# Reading a thioredoxin minibinder one substitution at a time

The target was a thioredoxin from Arachis, the peanut genus, possibly one domain of a longer protein. Thioredoxins are small redox proteins that use a pair of cysteines to exchange disulfide bonds with their partners.

Target sequence: MCGTAITEINETQFNDTVLKANRSVLVEFVANWCGPCRLISPTMESLTQEYEDRLTVTKVDHDANPRLIEEYKVYELPTLIHFKNGQEVPESRRESAITKVKLKDYVDALLESISIS

Starting binder, a minibinder of 89 residues: LRMVMRRLFRIWREAKRKGVSIAELVKRLDEVVYENSQYIDEEIYHDFFNRLMRILHAERMGGRSRRARRRALREIREALREFERRVLA

The site centred on the target's Trp33, Cys34, Gly35 and Pro36, where a loop runs into a helix that continues through Arg38 and Leu39. Around it lay Asp63 and loops carrying Tyr75, Leu77 and the stretch from Ser96 to Thr99. The binder met this surface with its second and third helices.

A script chose the substitutions, and each was made on the best design so far and compared with it. All structures and all shifts in binding described here were computed, and none was checked by experiment.

Round 1. Glu31Arg, in the binder's second helix, was predicted to strengthen binding greatly. The glutamate had formed a salt bridge with the target's Arg38, whereas the arginine found no lasting partner on the target. Trading an attractive pair for two nearby positive charges would normally look like a mistake, and the contacts did not explain the gain. Arg31 was carried forward.

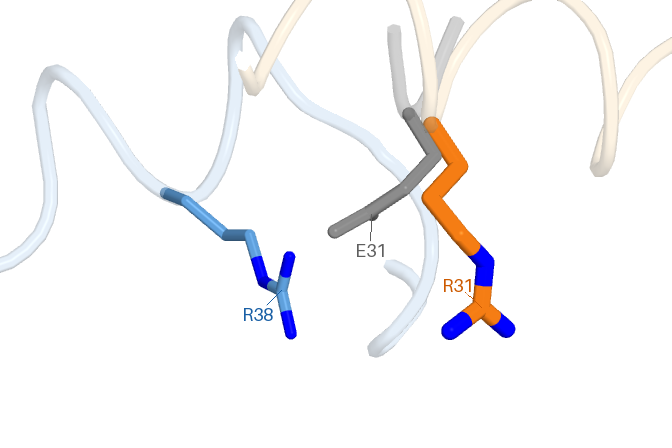
Glu31Arg beside the target's Arg38, with the old side chain in gray, the new one in orange and target residues in blue. These views use one predicted model apiece and draw its polar contacts as dashes; a bond that most other predictions lack is treated as absent in the text.

Round 2. With Val26Met, also in the second helix, the modelled interaction got weaker. Both side chains rested against the target's Trp33, and the binder's Met53 picked up a contact with the target's Glu76. Methionine is longer and more flexible than valine, so it may have fitted less economically beside the indole ring. Val26 stayed.

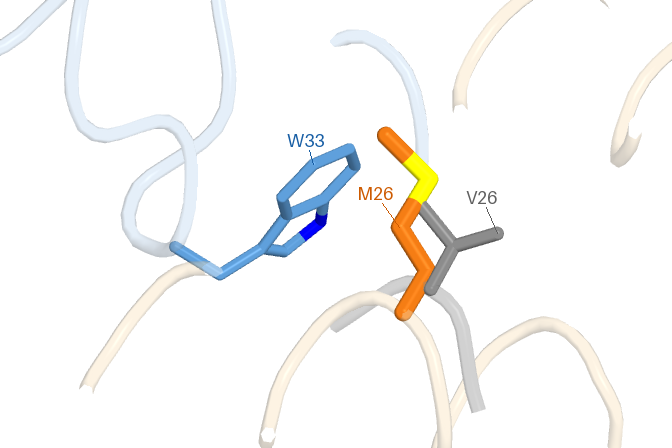
Val26Met and the target's Trp33.

Round 3. Phe49Tyr, in the third helix, ranked worse and was dropped. The phenylalanine had nestled among the target's Trp33, Cys34, Pro36 and Leu77. Tyrosine kept Trp33 and Pro36 and made a hydrogen bond to the backbone of Leu77, but gave up the packing against Cys34 and Leu77. The binder's Val26 also lost Trp33, and its Met53 lost Leu77. Making room for a hydroxyl in this largely nonpolar spot probably cost more than the hydrogen bond returned.

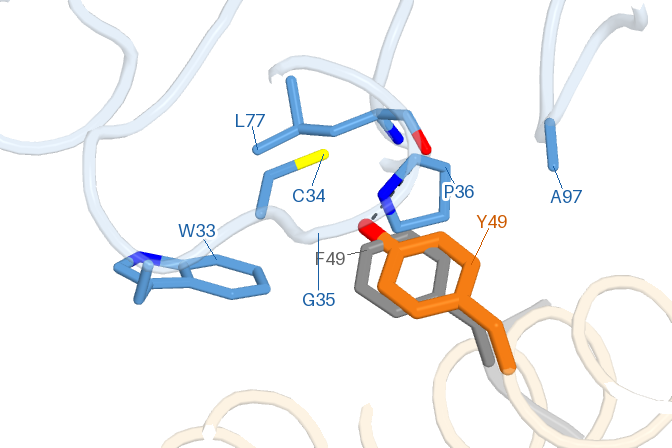
Phe49Tyr among the target's Trp33, Cys34, Gly35, Pro36, Leu77 and Ala97.

Round 4. Arg54His, further along the third helix, left predicted binding about the same. Arginine had only grazed the target's Glu76, while histidine lay against it and formed a hydrogen bond. A polar contact at the rim of an interface competes with water, which may be why this one brought no clear benefit. The substitution was not kept.

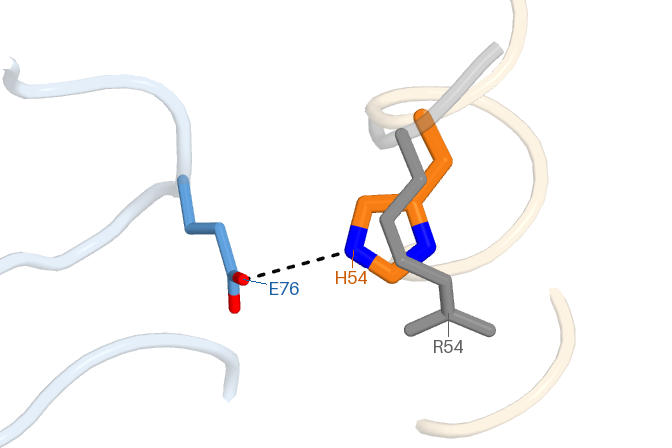
Arg54His next to the target's Glu76.

Round 5. Asp30Lys, in the second helix, ranked far worse. The aspartate had accepted a hydrogen bond from the backbone of the target's Gly35, near the start of a helix, where exposed amide groups tend to welcome a negative charge. Lysine cannot play that role. The variant could not be placed reliably on the target, so its own contacts were unknown, and Asp30 remained.

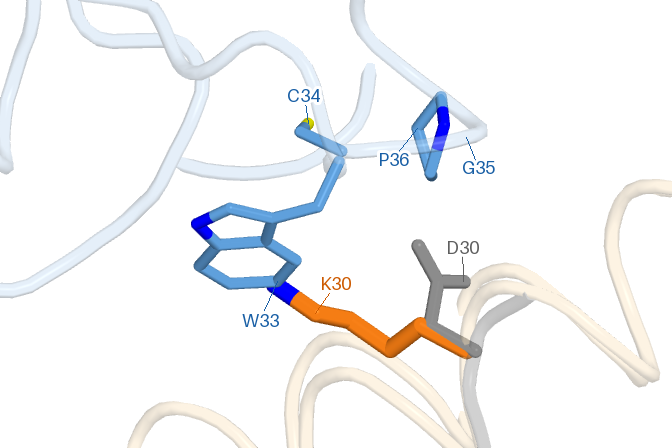
Asp30Lys near the target's Trp33, Cys34, Gly35 and Pro36, with the variant overlaid on the earlier design's pose.

Round 6. Tyr34Asn, one turn further along, made the modelled interaction much weaker. The tyrosine had spread across the target's Gly35, Arg38 and Leu39, but asparagine reached only Gly35. A broad ring can cover both a leucine and the hydrocarbon stem of an arginine, and the short polar amide probably left that surface bare. Tyrosine was retained.

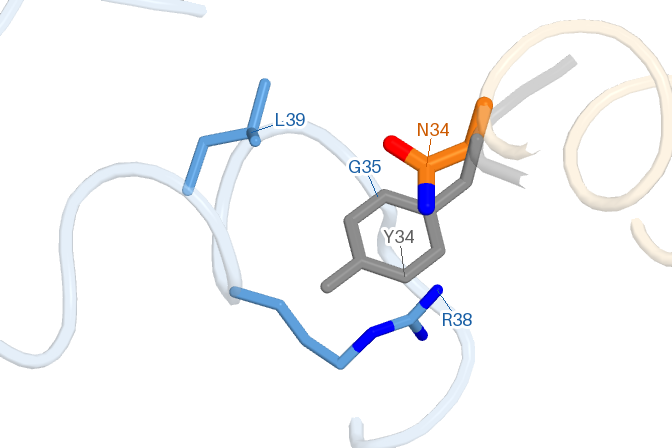
Tyr34Asn against the target's Gly35, Arg38 and Leu39.

Round 7. Arg54Leu, in the third helix, ranked about level with the best design so far and was not adopted. The arginine's faint contact with the target's Glu76 gave way to no persistent contact at all. Histidine had engaged Glu76 and leucine ignored it, with much the same result, which suggested that position 54 contributed little.

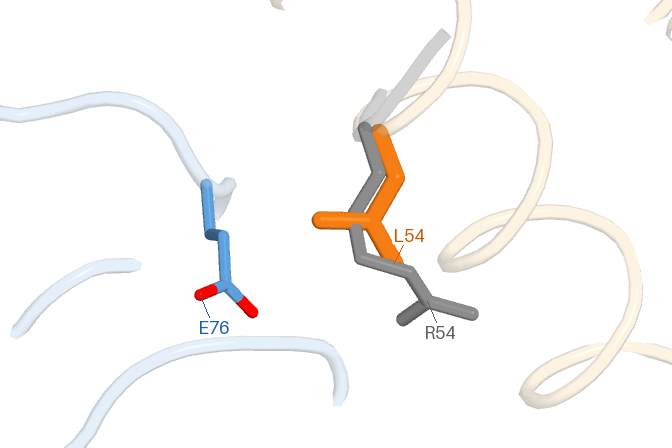
Arg54Leu and the target's Glu76.

Round 8. Val26Ile, in the second helix, was predicted to weaken binding. Valine had sat against the target's Trp33, while isoleucine, though a carbon larger, only brushed it. With methionine also faring worse, the likeliest reading was that this position suited a compact side chain. Valine was kept.

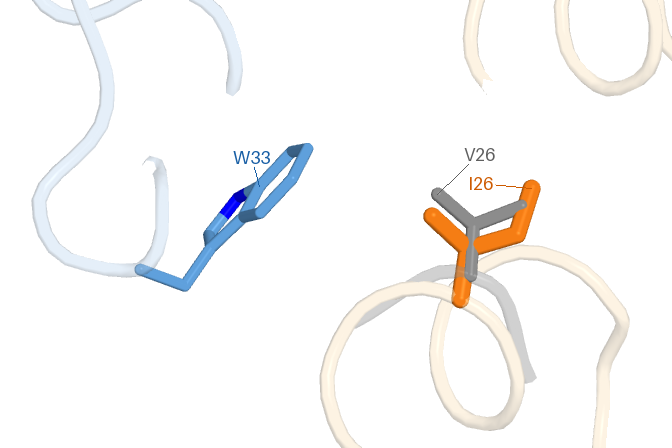
Val26Ile beside the target's Trp33.

Round 9. After Met53Trp, in the third helix, the design ranked far worse. Methionine had touched the target's Trp33 and Leu77. Tryptophan kept those, added His62, Tyr75 and Glu76, and made a hydrogen bond to the backbone of Tyr75. Elsewhere, the salt bridge from the binder's Lys27 to the target's Asp63 disappeared. The bulky, rigid ring may have disturbed how the helices sat, despite all it touched, and Met53 stayed.

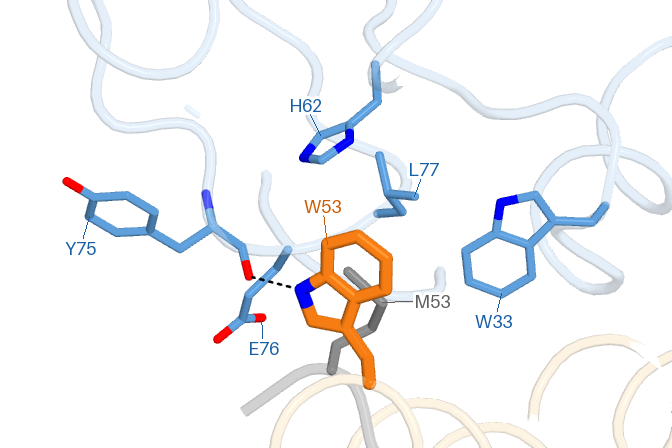
Met53Trp among the target's Trp33, His62, Tyr75, Glu76 and Leu77.

Round 10. Arg60Pro, late in the third helix, made no real difference to the modelled interaction. The arginine's glancing contact with the target's His62 went, as did the contact between the binder's Val26 and the target's Trp33. Proline usually disrupts a helix, so its tolerance here suggested that this end mattered little to the interface. It was not carried forward.

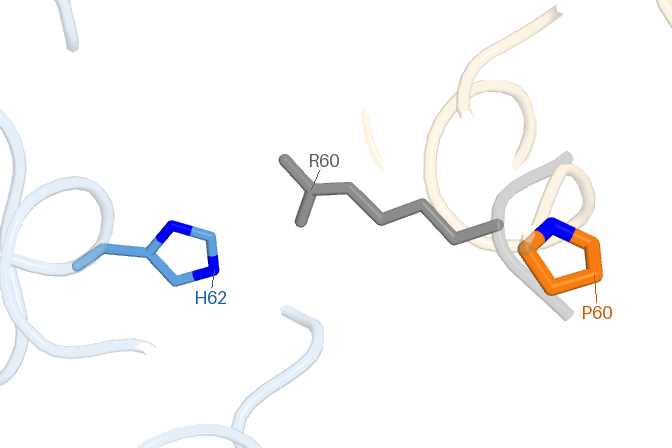
Arg60Pro near the target's His62.

Round 11. Tyr45His, in the third helix, was predicted to weaken binding sharply. Tyrosine had covered the target's Pro36 and Leu39, while histidine met Gly35 and Pro36 and no longer reached Leu39. The binder's Ser37 gained a contact with Leu39, and its Glu42 gained a salt bridge and a backbone hydrogen bond with the target's Lys100. Against that, the binder's Lys27 lost Asp63, His46 lost Thr99, and Asn50 lost its hydrogen bond to the backbone of Ala97. The smaller, more polar ring seemed a poor cover for this hydrophobic patch, and Tyr45 remained.

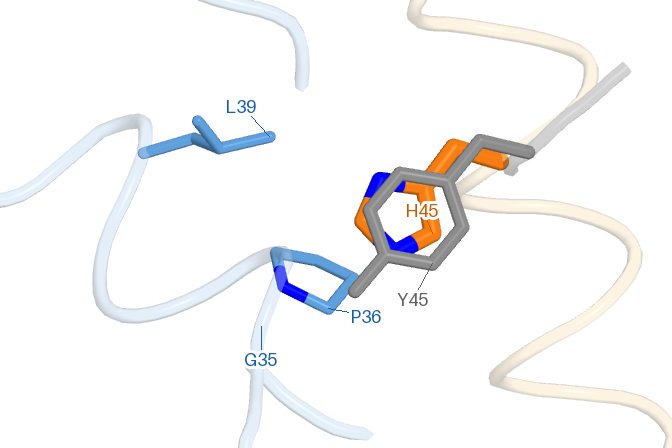
Tyr45His over the target's Gly35, Pro36 and Leu39.

Round 12. Tyr34Lys, in the second helix, also ranked far worse and was discarded. No trustworthy pose emerged to compare with the tyrosine's contacts on the target's Gly35, Arg38 and Leu39. Lysine might have been repelled by Arg38, but neutral asparagine had fared badly too, so loss of the broad ring was the simpler explanation for both.

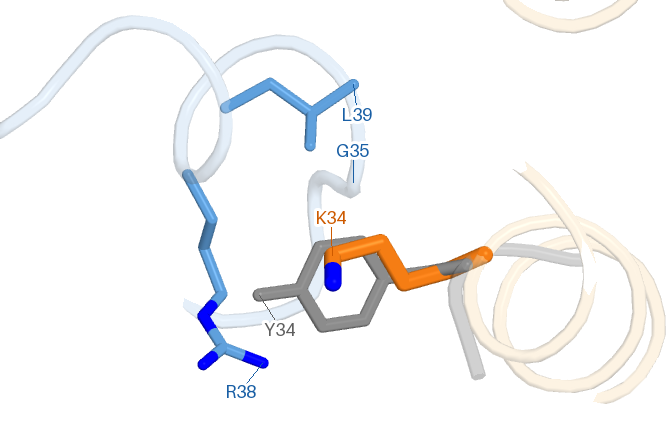
Tyr34Lys with the target's Gly35, Arg38 and Leu39.

Round 13. Met53Phe, in the third helix, made the modelled interaction weaker and was not kept. Like tryptophan, phenylalanine extended methionine's contacts with the target's Trp33 and Leu77 to His62, Tyr75 and Glu76, and the binder's Lys27 again lost its salt bridge to Asp63. The larger ring had carried the larger penalty, consistent with a space better suited to a slim, flexible side chain.

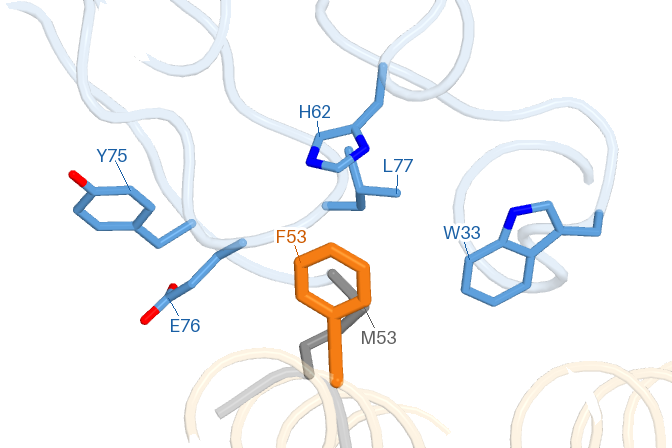
Met53Phe among the target's Trp33, His62, Tyr75, Glu76 and Leu77.

Round 14. A large drop in predicted binding followed Asp30Tyr, in the second helix. The hydrogen bond to the backbone of the target's Gly35 was replaced by packing against Trp33, and the binder's Val26 lost its own contact with that tryptophan. Tyrosine and lysine differ greatly but both remove the short carboxylate, which was probably what mattered. Asp30 stayed.

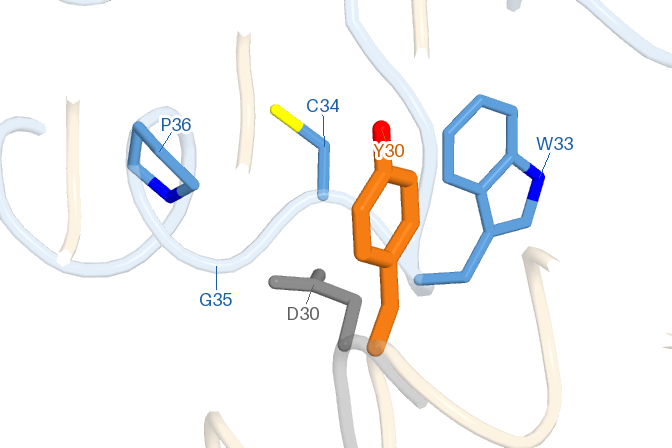
Asp30Tyr beside the target's Trp33, Cys34, Gly35 and Pro36.

Round 15. Lys27Gln, in the second helix, ranked about the same and was not adopted. Glutamine preserved the lysine's contact with the target's Trp33 but not its salt bridge with Asp63. The bridge therefore appeared dispensable, and its loss was unlikely to explain the penalties at positions 45 and 53.

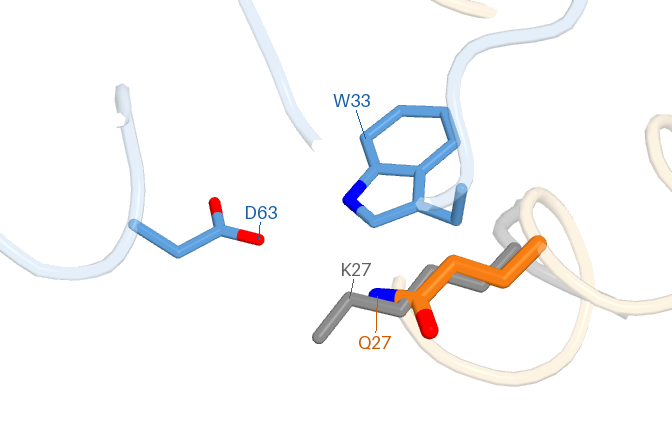
Lys27Gln with the target's Trp33 and Asp63.

Round 16. With Tyr45Lys, in the third helix, the modelled interaction became much weaker. Where tyrosine had lain over the target's Pro36 and Leu39, lysine held no stable contact. The binder's Tyr34 gained Pro36 but lost Arg38, and its Lys27 lost the bridge to Asp63. As with histidine, a more polar replacement seemed unable to cover the patch, and tyrosine was retained.

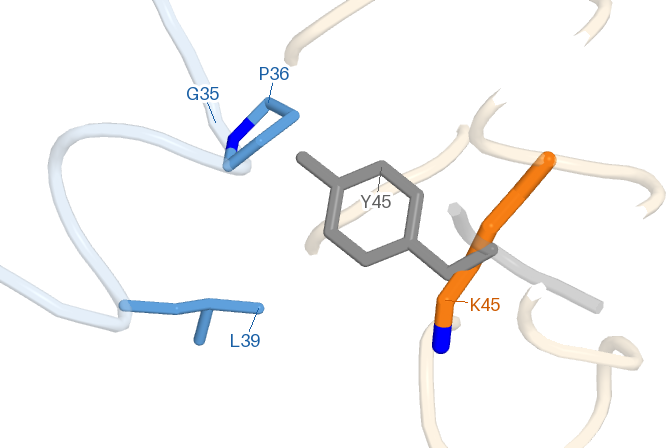
Tyr45Lys near the target's Gly35, Pro36 and Leu39.

Round 17. His46Val, in the third helix, was predicted to strengthen binding. Histidine had touched the target's Ala97, Ile98 and Thr99, and valine kept Ala97 and Ile98. The binder's Ser37 gained Leu39, and its Glu42 formed a salt bridge and a backbone hydrogen bond with Lys100, while Val26 lost Trp33 and Lys27 lost its bridge to Asp63. A small hydrophobic side chain may have let the helix settle better against the loop. The Ser37 and Glu42 gains had also accompanied Tyr45His, so they alone did not guarantee improvement. Val46 joined Arg31 in the best design so far.

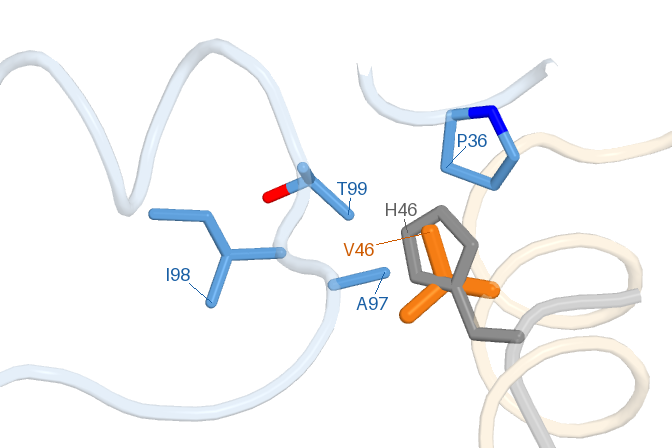
His46Val against the target's Pro36, Ala97, Ile98 and Thr99.

Round 18. Asp30Tyr, this time in the design carrying Val46, ranked far worse. The tyrosine now lay against the target's Gly35 and Pro36, the hydrogen bond to the Gly35 backbone was again missing, and the binder's Ser37 lost Leu39. The ring had found different contacts in the two backgrounds, and neither set appeared to compensate for the aspartate, which was kept.

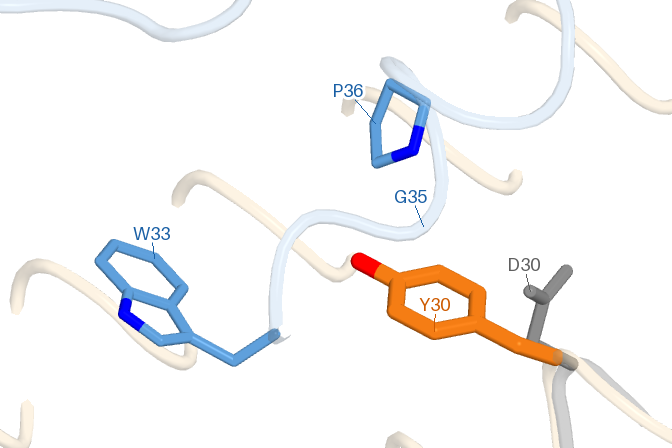
Asp30Tyr near the target's Trp33, Gly35 and Pro36, with the old binder overlaid on the new pose.

The best design overall carried Glu31Arg and His46Val. It ranked far better than the starting binder, and its interface was predicted with confidence.

Final binder: LRMVMRRLFRIWREAKRKGVSIAELVKRLDRVVYENSQYIDEEIYVDFFNRLMRILHAERMGGRSRRARRRALREIREALREFERRVLA

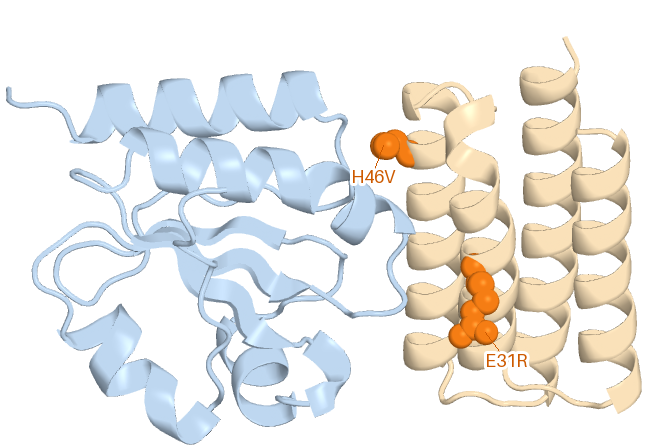
The whole final complex, with the target in pale blue, the binder in pale orange and the side chains that differ from the start as orange spheres.

For this target, the predictions favored a binder that fitted closely around the stretch from Trp33 to Leu39. On the binder's side, that meant an aspartate at position 30 to meet the Gly35 backbone, a tyrosine at 34 across Gly35, Arg38 and Leu39, and another at 45 over Pro36 and Leu39. They preferred phenylalanine at 49 and a flexible methionine at 53, both against the target's Trp33 and Leu77, and a small hydrophobic valine at 46 against Ala97 and Ile98. Valine also did best at 26, and arginine beat glutamate at 31, though neither held a steady target contact in the final model.

That model also had the binder's Ser37 against Leu39, Asn50 bonded to the Ala97 backbone, His57 against Tyr75, and Glu42 and Glu43 paired with the target's Lys100 and Lys102, but none of those positions was varied. Positions 27, 54 and 60 tolerated the changes tried. The predictions argued against removing the carboxylate at 30, swapping either tyrosine for a smaller or charged residue, enlarging position 26, adding a hydroxyl at 49, or putting an aromatic ring at 53, even when the change brought new contacts.